# A helical minibinder for a Collinsella zinc ribbon domain-containing protein

Target sequence: MPTNDRRAIAGELRRKANDSLDGESLQRTLARITDAEDSSWRGVMHRLADLIDPPLTCNIMYDDNSFICEKCGGEWPNEIRFEYCPYCGVEIVND

Starting binder sequence: MSRIEKIRASAYIIERLIDLENEKLNEEAAGSGEAVARRIRYIEQLSDVLDMLERVLAEADAEAQ

Here is the predicted structure of the unmutated complex.
Amino acid sequence: MPTNDRRAIAGELRRKANDSLDGESLQRTLARITDAEDSSWRGVMHRLADLIDPPLTCNIMYDDNSFICEKCGGEWPNEIRFEYCPYCGVEIVND
Amino acid sequence: MSRIEKIRASAYIIERLIDLENEKLNEEAAGSGEAVARRIRYIEQLSDVLDMLERVLAEADAEAQ
Repeated sequence: MPTNDRRAIAGELRRKANDSLDGESLQRTLARITDAEDSSWRGVMHRLADLIDPPLTCNIMYDDNSFICEKCGGEWPNEIRFEYCPYCGVEIVND
Repeated sequence: MSRIEKIRASAYIIERLIDLENEKLNEEAAGSGEAVARRIRYIEQLSDVLDMLERVLAEADAEAQ
């Protein structure tokens, strides 16, 4: 196989690999980085806003034996009460 | 990833999106004025978000010294 043909083929493969970084692929990657529930721009923008200006407070959710932070999903035993989430640091407001 | 690491990675991805959209804008030879204007607005929105992320990163870097 001529060297020039291999170089042209390799160049085309590199261009195709760069094309795999299209807008949808980049948006899915951004959604994964921000922990968005889906890859919609609305969801991503909400997560980015929270990263820029994180909520100062959140509620906790209950599981049978655990508290769950609404903000980050961190879980700890329901016999332990924190003023702040031990995982993300957001202030917890008791109801 | 930490909050700052997520912001840094997000800024990188948004820069790549801006590059992609600018390339699409350069490739448009005879697109409608509305389509071009919509793309420019989208690029402006992405740039605004990037600027916000870069400000947060700059503050974090200054605090870390």

The site on the target, a zinc ribbon domain-containing protein from Collinsella, was a largely helical surface. Its nonpolar residues included Leu26, Leu30, Ile33, Trp41, Met45, Leu48, Leu51 and Ile52, with charged side chains and a loop from Asp19 to Gly23 alongside. The 65-residue binder laid two helices against it. All structures and effects described here came from computation, and none from experiment.

Each trial mutated the best design so far, called the template, and was compared with it. Mutations always refer to binder residues.

## Around target Leu30 and the Leu21 loop

Trial 1 introduced Ile13His in helix 1, and as far as binding the target went, the mutation was predicted to be beneficial. The isoleucine had rested against target Leu26, Thr29 and Leu30, whereas the histidine met Thr29, Leu30 and Ile33. The binder also shifted: its Ile7 reached target Ile52, and its Gln45 hydrogen-bonded to target Lys16 and touched Leu21, while a few other contacts lapsed. A flat, partly polar ring may suit this mixed surface, although the gain could have come from the new seating as a whole. His13 was carried forward.

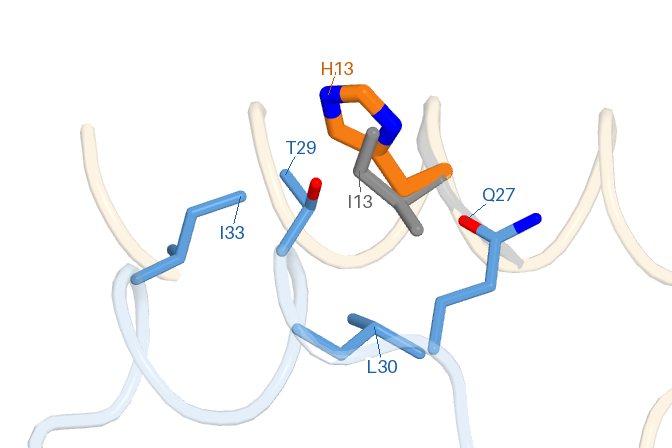
Ile13His beside target Thr29, Leu30 and Ile33, with the old side chain in gray, the new one in orange and target residues in blue. Here and below, any dashes link polar atoms that lie close in one sampled model; only those that persist from model to model count as bonds in the text.

Following Gln45Tyr in trial 2, the binder was predicted to bind the target more weakly. In helix 2, the glutamine had hydrogen-bonded to target Lys16 and lain against Leu21 and Trp41. The tyrosine spread over target Lys16, Asp19, Ser20 and Trp41, with hydrogen bonds to Trp41 and the Lys16 backbone. However, binder Val49 lost target Trp41 and binder Leu53 lost target Leu48, so the bulky ring may have gained its contacts at the expense of neighboring packing.

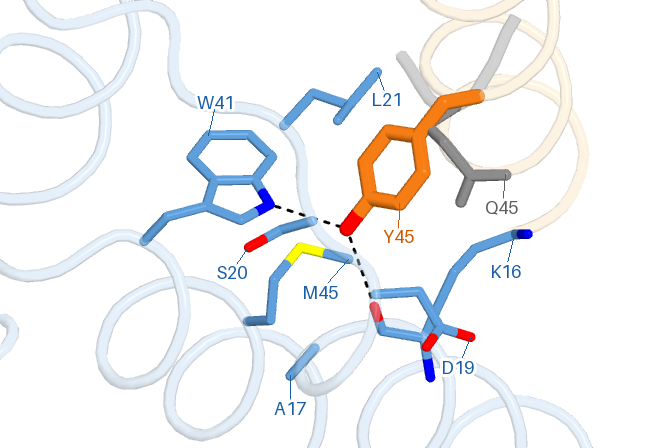
Gln45Tyr among target Lys16, Asp19, Ser20, Leu21 and Trp41.

## The Leu48 to Ile52 patch and its neighbors

Trial 3 combined Leu53Lys and Glu63Met, and in simulations the variant was predicted to bind far less favorably than the template, with no reliable placement on the target. In helix 2, Leu53 had contacted target Leu48 and Glu63 had touched target Pro2. Putting a charge against a nonpolar patch was a plausible cause, but the mutations were not tested separately.

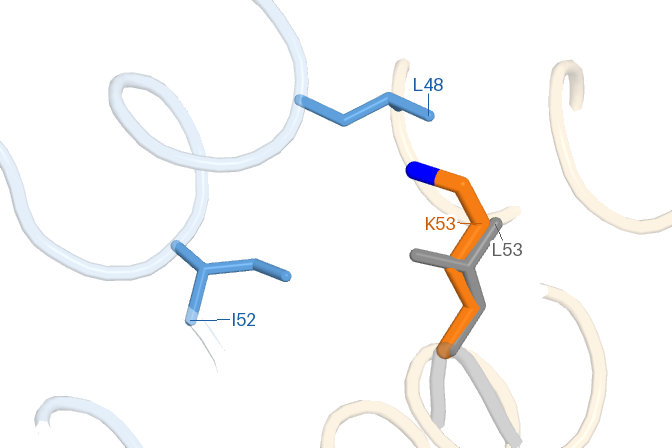
Leu53Lys near target Leu48 and Ile52.

Trial 4 assessed Ile7Val with Arg41Lys, and the binder was predicted to perform about like the template. Ile7 had sat against target Leu51 and Ile52, which the shorter valine only grazed. Arg41 had merely brushed target Ser20, and the lysine found no lasting partner. Both mutations preserved the character of the side chain, which may explain the tolerance. Neither was kept.

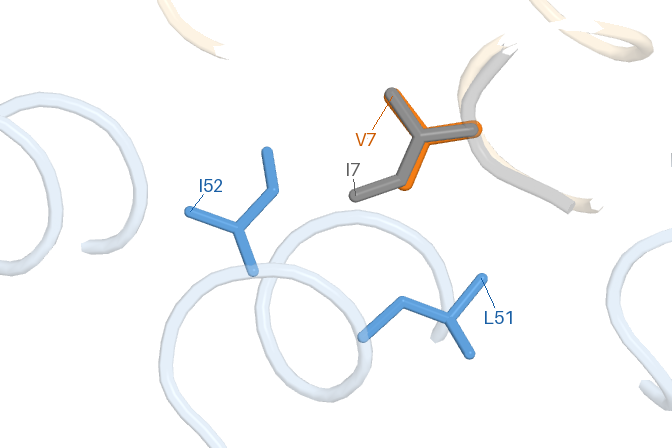
Ile7Val next to target Leu51 and Ile52.

After Arg3Ala and His13Ile in trial 5, the binder was expected to bind much less tightly, and no dependable complex emerged. Arg3 had hydrogen-bonded to the backbone of target Leu51 and leaned on Leu51 and Pro54, while His13 had covered target Thr29, Leu30 and Ile33. Alanine cannot make that side-chain hydrogen bond, and the isoleucine undid trial 1, so helix 1 may have been loosened at two points.

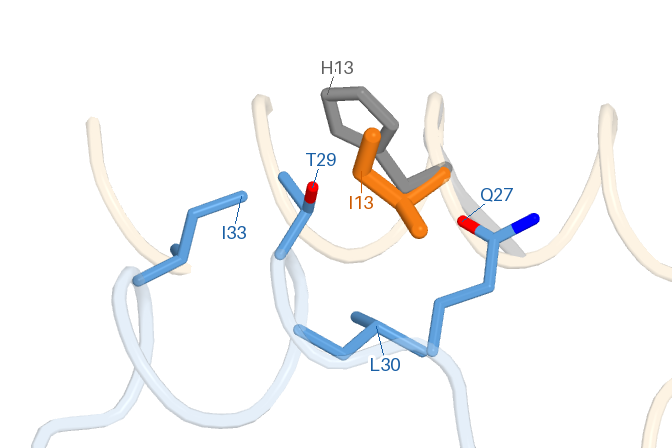
His13Ile facing target Thr29, Leu30 and Ile33.

## Contacts at target Leu26 and Arg6

Applied together in trial 6, Leu17Glu and Glu59Asp were predicted to be beneficial for binding. Leu17 had touched target Leu26 and Gln27, and the glutamate retained Leu26. Glu59 had formed a salt bridge with target Arg6 and touched Pro2, but also lay close to the like-charged Asp5. The shorter aspartate kept the bridge without that close approach, possibly easing repulsion. Binder Lys6, Tyr42 and Leu46 gained contacts with target Ile33, Gly23 and Leu26, respectively, while binder Gln45 and Leu53 lost target Trp41 and Leu48. Both mutations entered the template, their separate contributions unresolved.

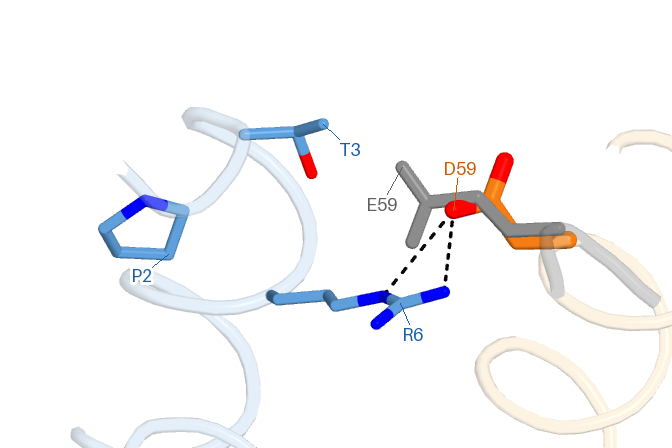
Glu59Asp with target Pro2, Thr3 and Arg6.

Trial 7 made Leu46Gln, Arg55Met and Asp59Leu, a combination computed to be strongly detrimental to binding, with no trustworthy docked arrangement. Leu46 had nestled against target Leu26 and Trp41, Arg55 had lain along target Ile9, and Asp59 had paired with target Arg6. The variant put a polar amide into a nonpolar contact and removed charges facing a charged part of the target. Any of these changes could have contributed.

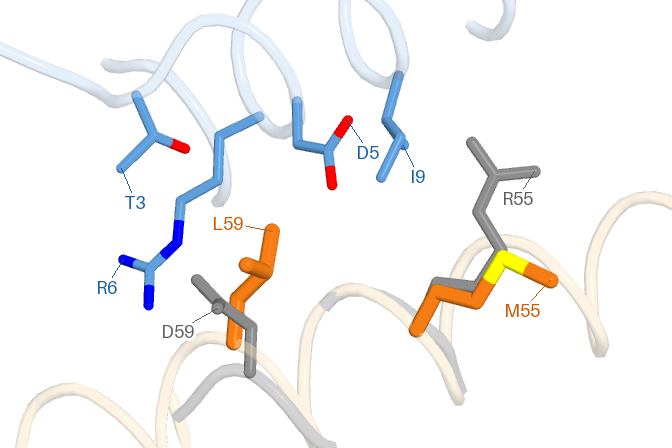
Asp59Leu and Arg55Met opposite target Asp5, Arg6 and Ile9.

## The nonpolar center and the adjoining loop

With Ile7Lys and Gln45Met in trial 8, predicted binding became far weaker, and the binder could not be placed with confidence. Ile7 had contacted target Leu51 and Ile52, and Gln45 had contacted target Leu21. Since valine had been tolerated at position 7, a charge against those two nonpolar residues was a reasonable suspect, though a role for the methionine could not be excluded.

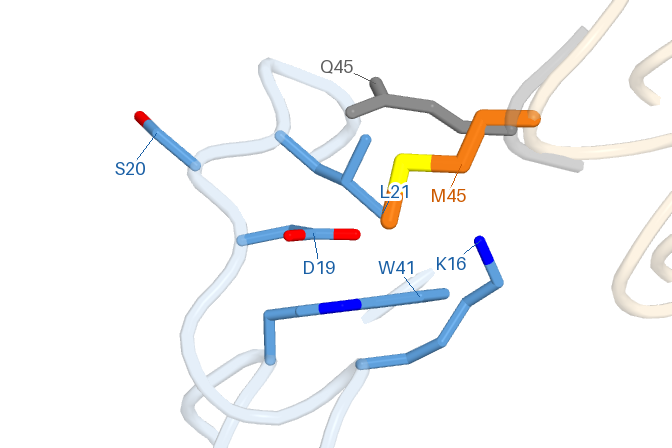
Gln45Met near target Lys16, Leu21 and Trp41.

In simulations of the complex, the Ser10Arg and Ile14Glu variant of trial 9 was computed to bind much less favorably than the template and yielded no credible binding mode. Ser10 had lightly touched target Leu30, Ile33, Thr34 and Leu48, and Ile14 had rested on Leu30. Both mutations directed charges at a mostly nonpolar surface, where shedding their water would probably be costly. The arginine also needed far more room than serine.

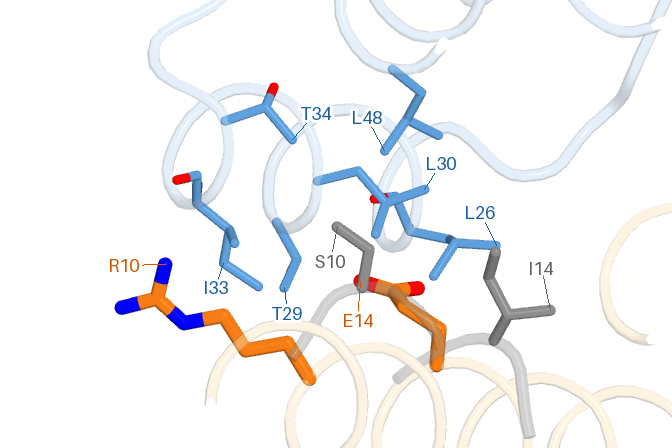
Ile14Glu and Ser10Arg facing target Leu26, Leu30, Ile33 and Leu48.

Trial 10 assessed Glu17Ile with Tyr42Trp, and the binder underperformed the template in the prediction. Isoleucine touched target Leu26 as the glutamate had. Tyr42 had lain against target Leu21 and Gly23, and the larger tryptophan added Asp22, Leu26 and Trp41. Binder Ile14 also reached target Leu26. These broader contacts did not explain the decline, and the pair was set aside.

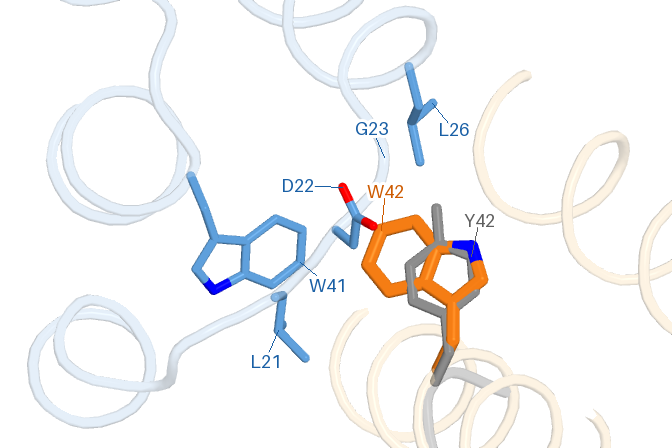
Tyr42Trp against target Leu21, Asp22, Gly23, Leu26 and Trp41.

Following Arg3Ala and Asp59Glu in trial 11, the binder was expected to bind about as tightly as the template. Ala3 still touched target Leu51, but gave up the backbone hydrogen bond and the contact with target Pro54. It also removed a positive charge from near target Arg6. Glu59 maintained the salt bridge to that arginine and regained target Pro2. Binder Arg3 thus appeared dispensable in this setting, and either acid could supply the bridge. The template was unchanged.

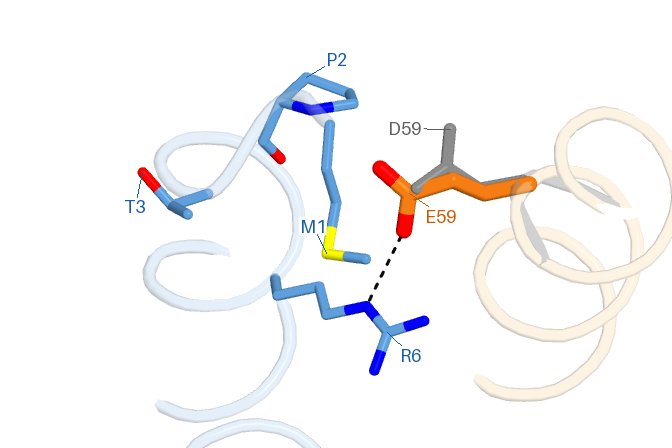
Asp59Glu beside target Pro2 and Arg6.

Applied alone in trial 12, Ser10Ile was predicted to be detrimental to binding. The isoleucine made fuller contact with target Leu30, Ile33 and Leu48, which the serine had only skimmed, and binder Leu53 regained target Leu48. Yet binder Ala9 and His13 both lost target Ile33. The branched side chain may have propped helix 1 away from the surface, suggesting that size mattered here even for a nonpolar residue.

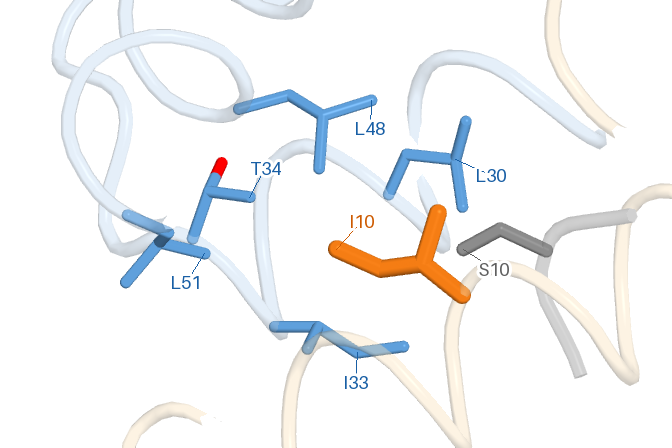
Ser10Ile among target Leu30, Ile33, Thr34 and Leu48.

In trial 13, Gln45Asn with Val49Thr was roughly neutral as far as predicted binding went. Asparagine preserved the glutamine's contact with target Leu21. Val49 had touched target Leu13, Trp41 and Met45, whereas the similarly shaped but more polar threonine kept only Met45. Binder Lys6 and Asp48 also lost some packing, against target Ile33 and Lys16 respectively. The thinner contacts brought no evident penalty, and the pair was not adopted.

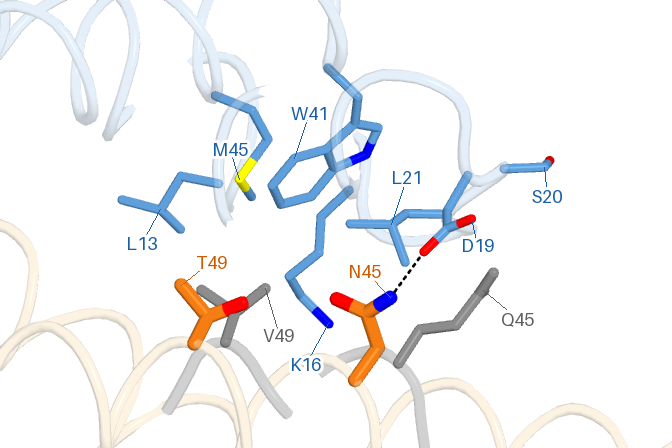
Val49Thr and Gln45Asn near target Leu13, Leu21, Trp41 and Met45.

## The rim of the interface

After Glu28Met in trial 14, the modelled binder bound about as strongly as before. Neither side chain at this helix 1 position made persistent contact with the target, which probably explained the indifference. Binder Asp59 picked up a contact with target Met1, but the template stayed as it was.

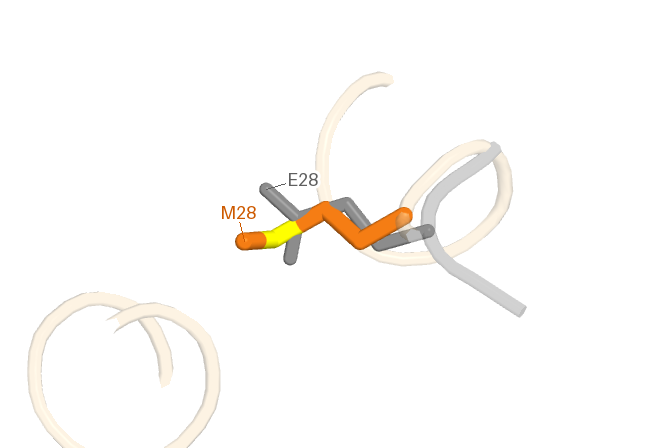
Glu28Met, with no target residue near enough to be drawn.

Trial 15 combined Lys6Arg, Leu46Met and Asp48Glu, and in simulations this variant was predicted to bind more favorably than the template. Binder Lys6 had formed a salt bridge with target Asp35 and touched Ile33 and Leu51. The arginine instead hydrogen-bonded to the backbone of target Ile33 and lay against Thr34 and Leu51, still near the like-charged Arg47. The flexible Met46 kept the leucine's contacts with target Leu26 and Trp41 and added Leu21. Glu48 preserved the aspartate's salt bridge to target Lys16, and binder Arg38 gained one to target Asp22. The backbone bond, wider packing and new bridge could all have helped, so no single mutation could be credited. All three were carried forward.

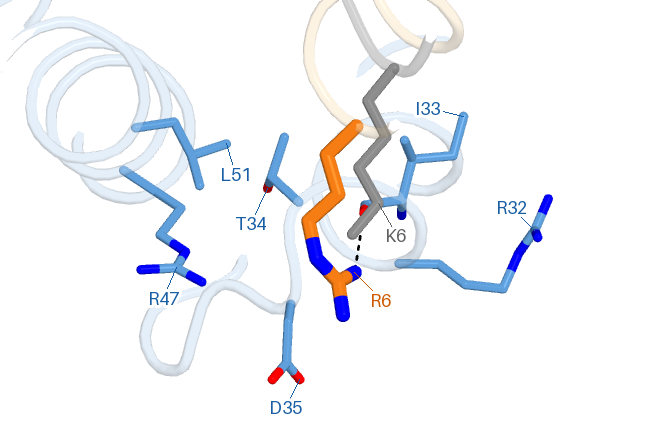
Lys6Arg beside target Ile33, Thr34, Asp35, Arg47 and Leu51.

Trial 16 assessed Arg3Ala, Glu17Gly and Glu63Lys, and the binder was predicted to underperform the template. Ala3 again retained only target Leu51. Gly17 lost target Leu26, and glycine also tends to destabilize helices. The charge reversal at position 63 removed a salt bridge with target Arg6, and the bridge from binder Arg38 to target Asp22 disappeared too. Given trial 11, positions 17 and 63 were the likelier sources of the decline.

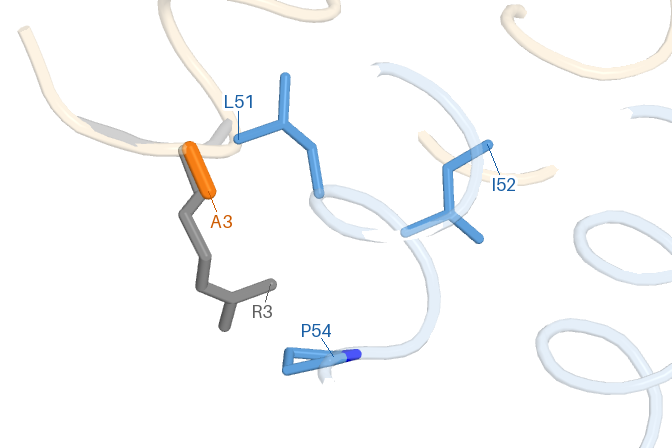
Arg3Ala near target Leu51, Ile52 and Pro54.

Following Glu17Arg and Gln45Thr in trial 17, the binder was expected to bind less tightly. Arg17 still touched target Leu26, and Thr45 kept target Leu21 while adding Trp41. Despite some new packing along helix 2, binder Arg38 lost its bridge to target Asp22 and binder Tyr42 left target Gly23. A poorer hold on this loop may have been responsible, though it could not be traced to either mutation.

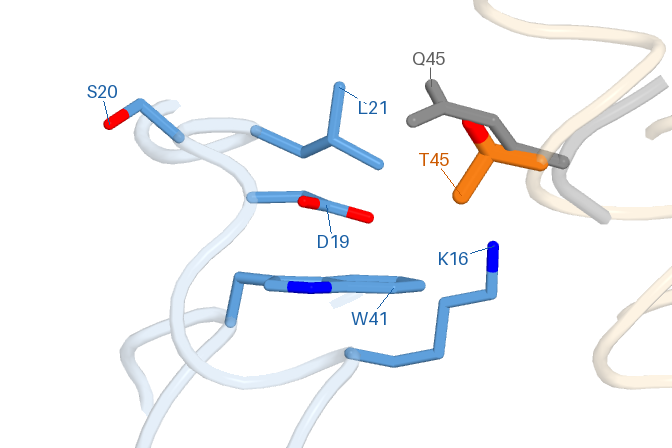
Gln45Thr near target Lys16, Leu21 and Trp41.

## The interface as a whole

The best design was the template from trial 15, carrying Lys6Arg, Ile13His, Leu17Glu, Leu46Met, Asp48Glu and Glu59Asp. Its predicted binding was far better than that of the starting design, and its interface was modelled with confidence.

Final binder sequence: MSRIERIRASAYHIEREIDLENEKLNEEAAGSGEAVARRIRYIEQMSEVLDMLERVLADADAEAQ

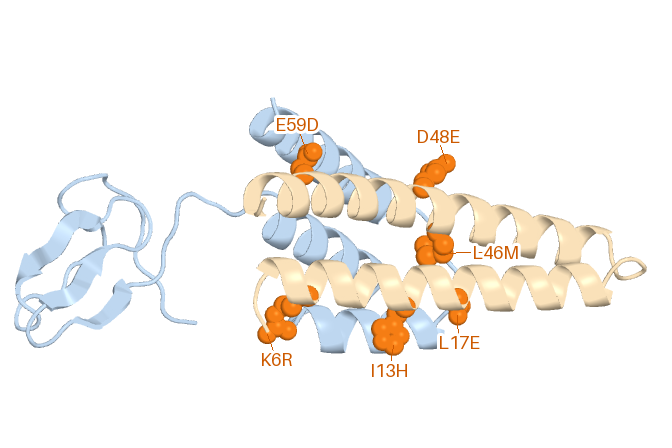
The final complex, with the target in pale blue, the binder in pale orange and side chains that differ from the start as orange spheres.

The predictions favored a nonpolar center, with binder Ile7 on target Leu51 and Ile52, Ile14 on target Leu26 and Leu30, Met46 on target Leu21, Leu26 and Trp41, and Val49 on target Leu13 and Met45. Single mutations supported histidine over isoleucine at binder position 13, the small serine over isoleucine at 10, and glutamine over the bulky tyrosine at 45.

Around that center, the favored design matched the target's charges: binder Arg38 with target Asp22, Glu48 with target Lys16, Arg55 with target Asp5, and Glu63 with target Arg6. Binder Arg3 and Arg6 hydrogen-bonded to the target backbone, though Arg3 appeared replaceable. Every variant that replaced binder Glu17 fared worse, always in company with other mutations.

On similarly combined evidence, the predictions argued against charges at binder positions 7, 10, 14 and 53, a polar residue at 46, and removing the acids that faced target Arg6. They also argued against bulk added for contact alone, since larger side chains at 10, 42 and 45 touched more of the target in variants predicted to bind less well.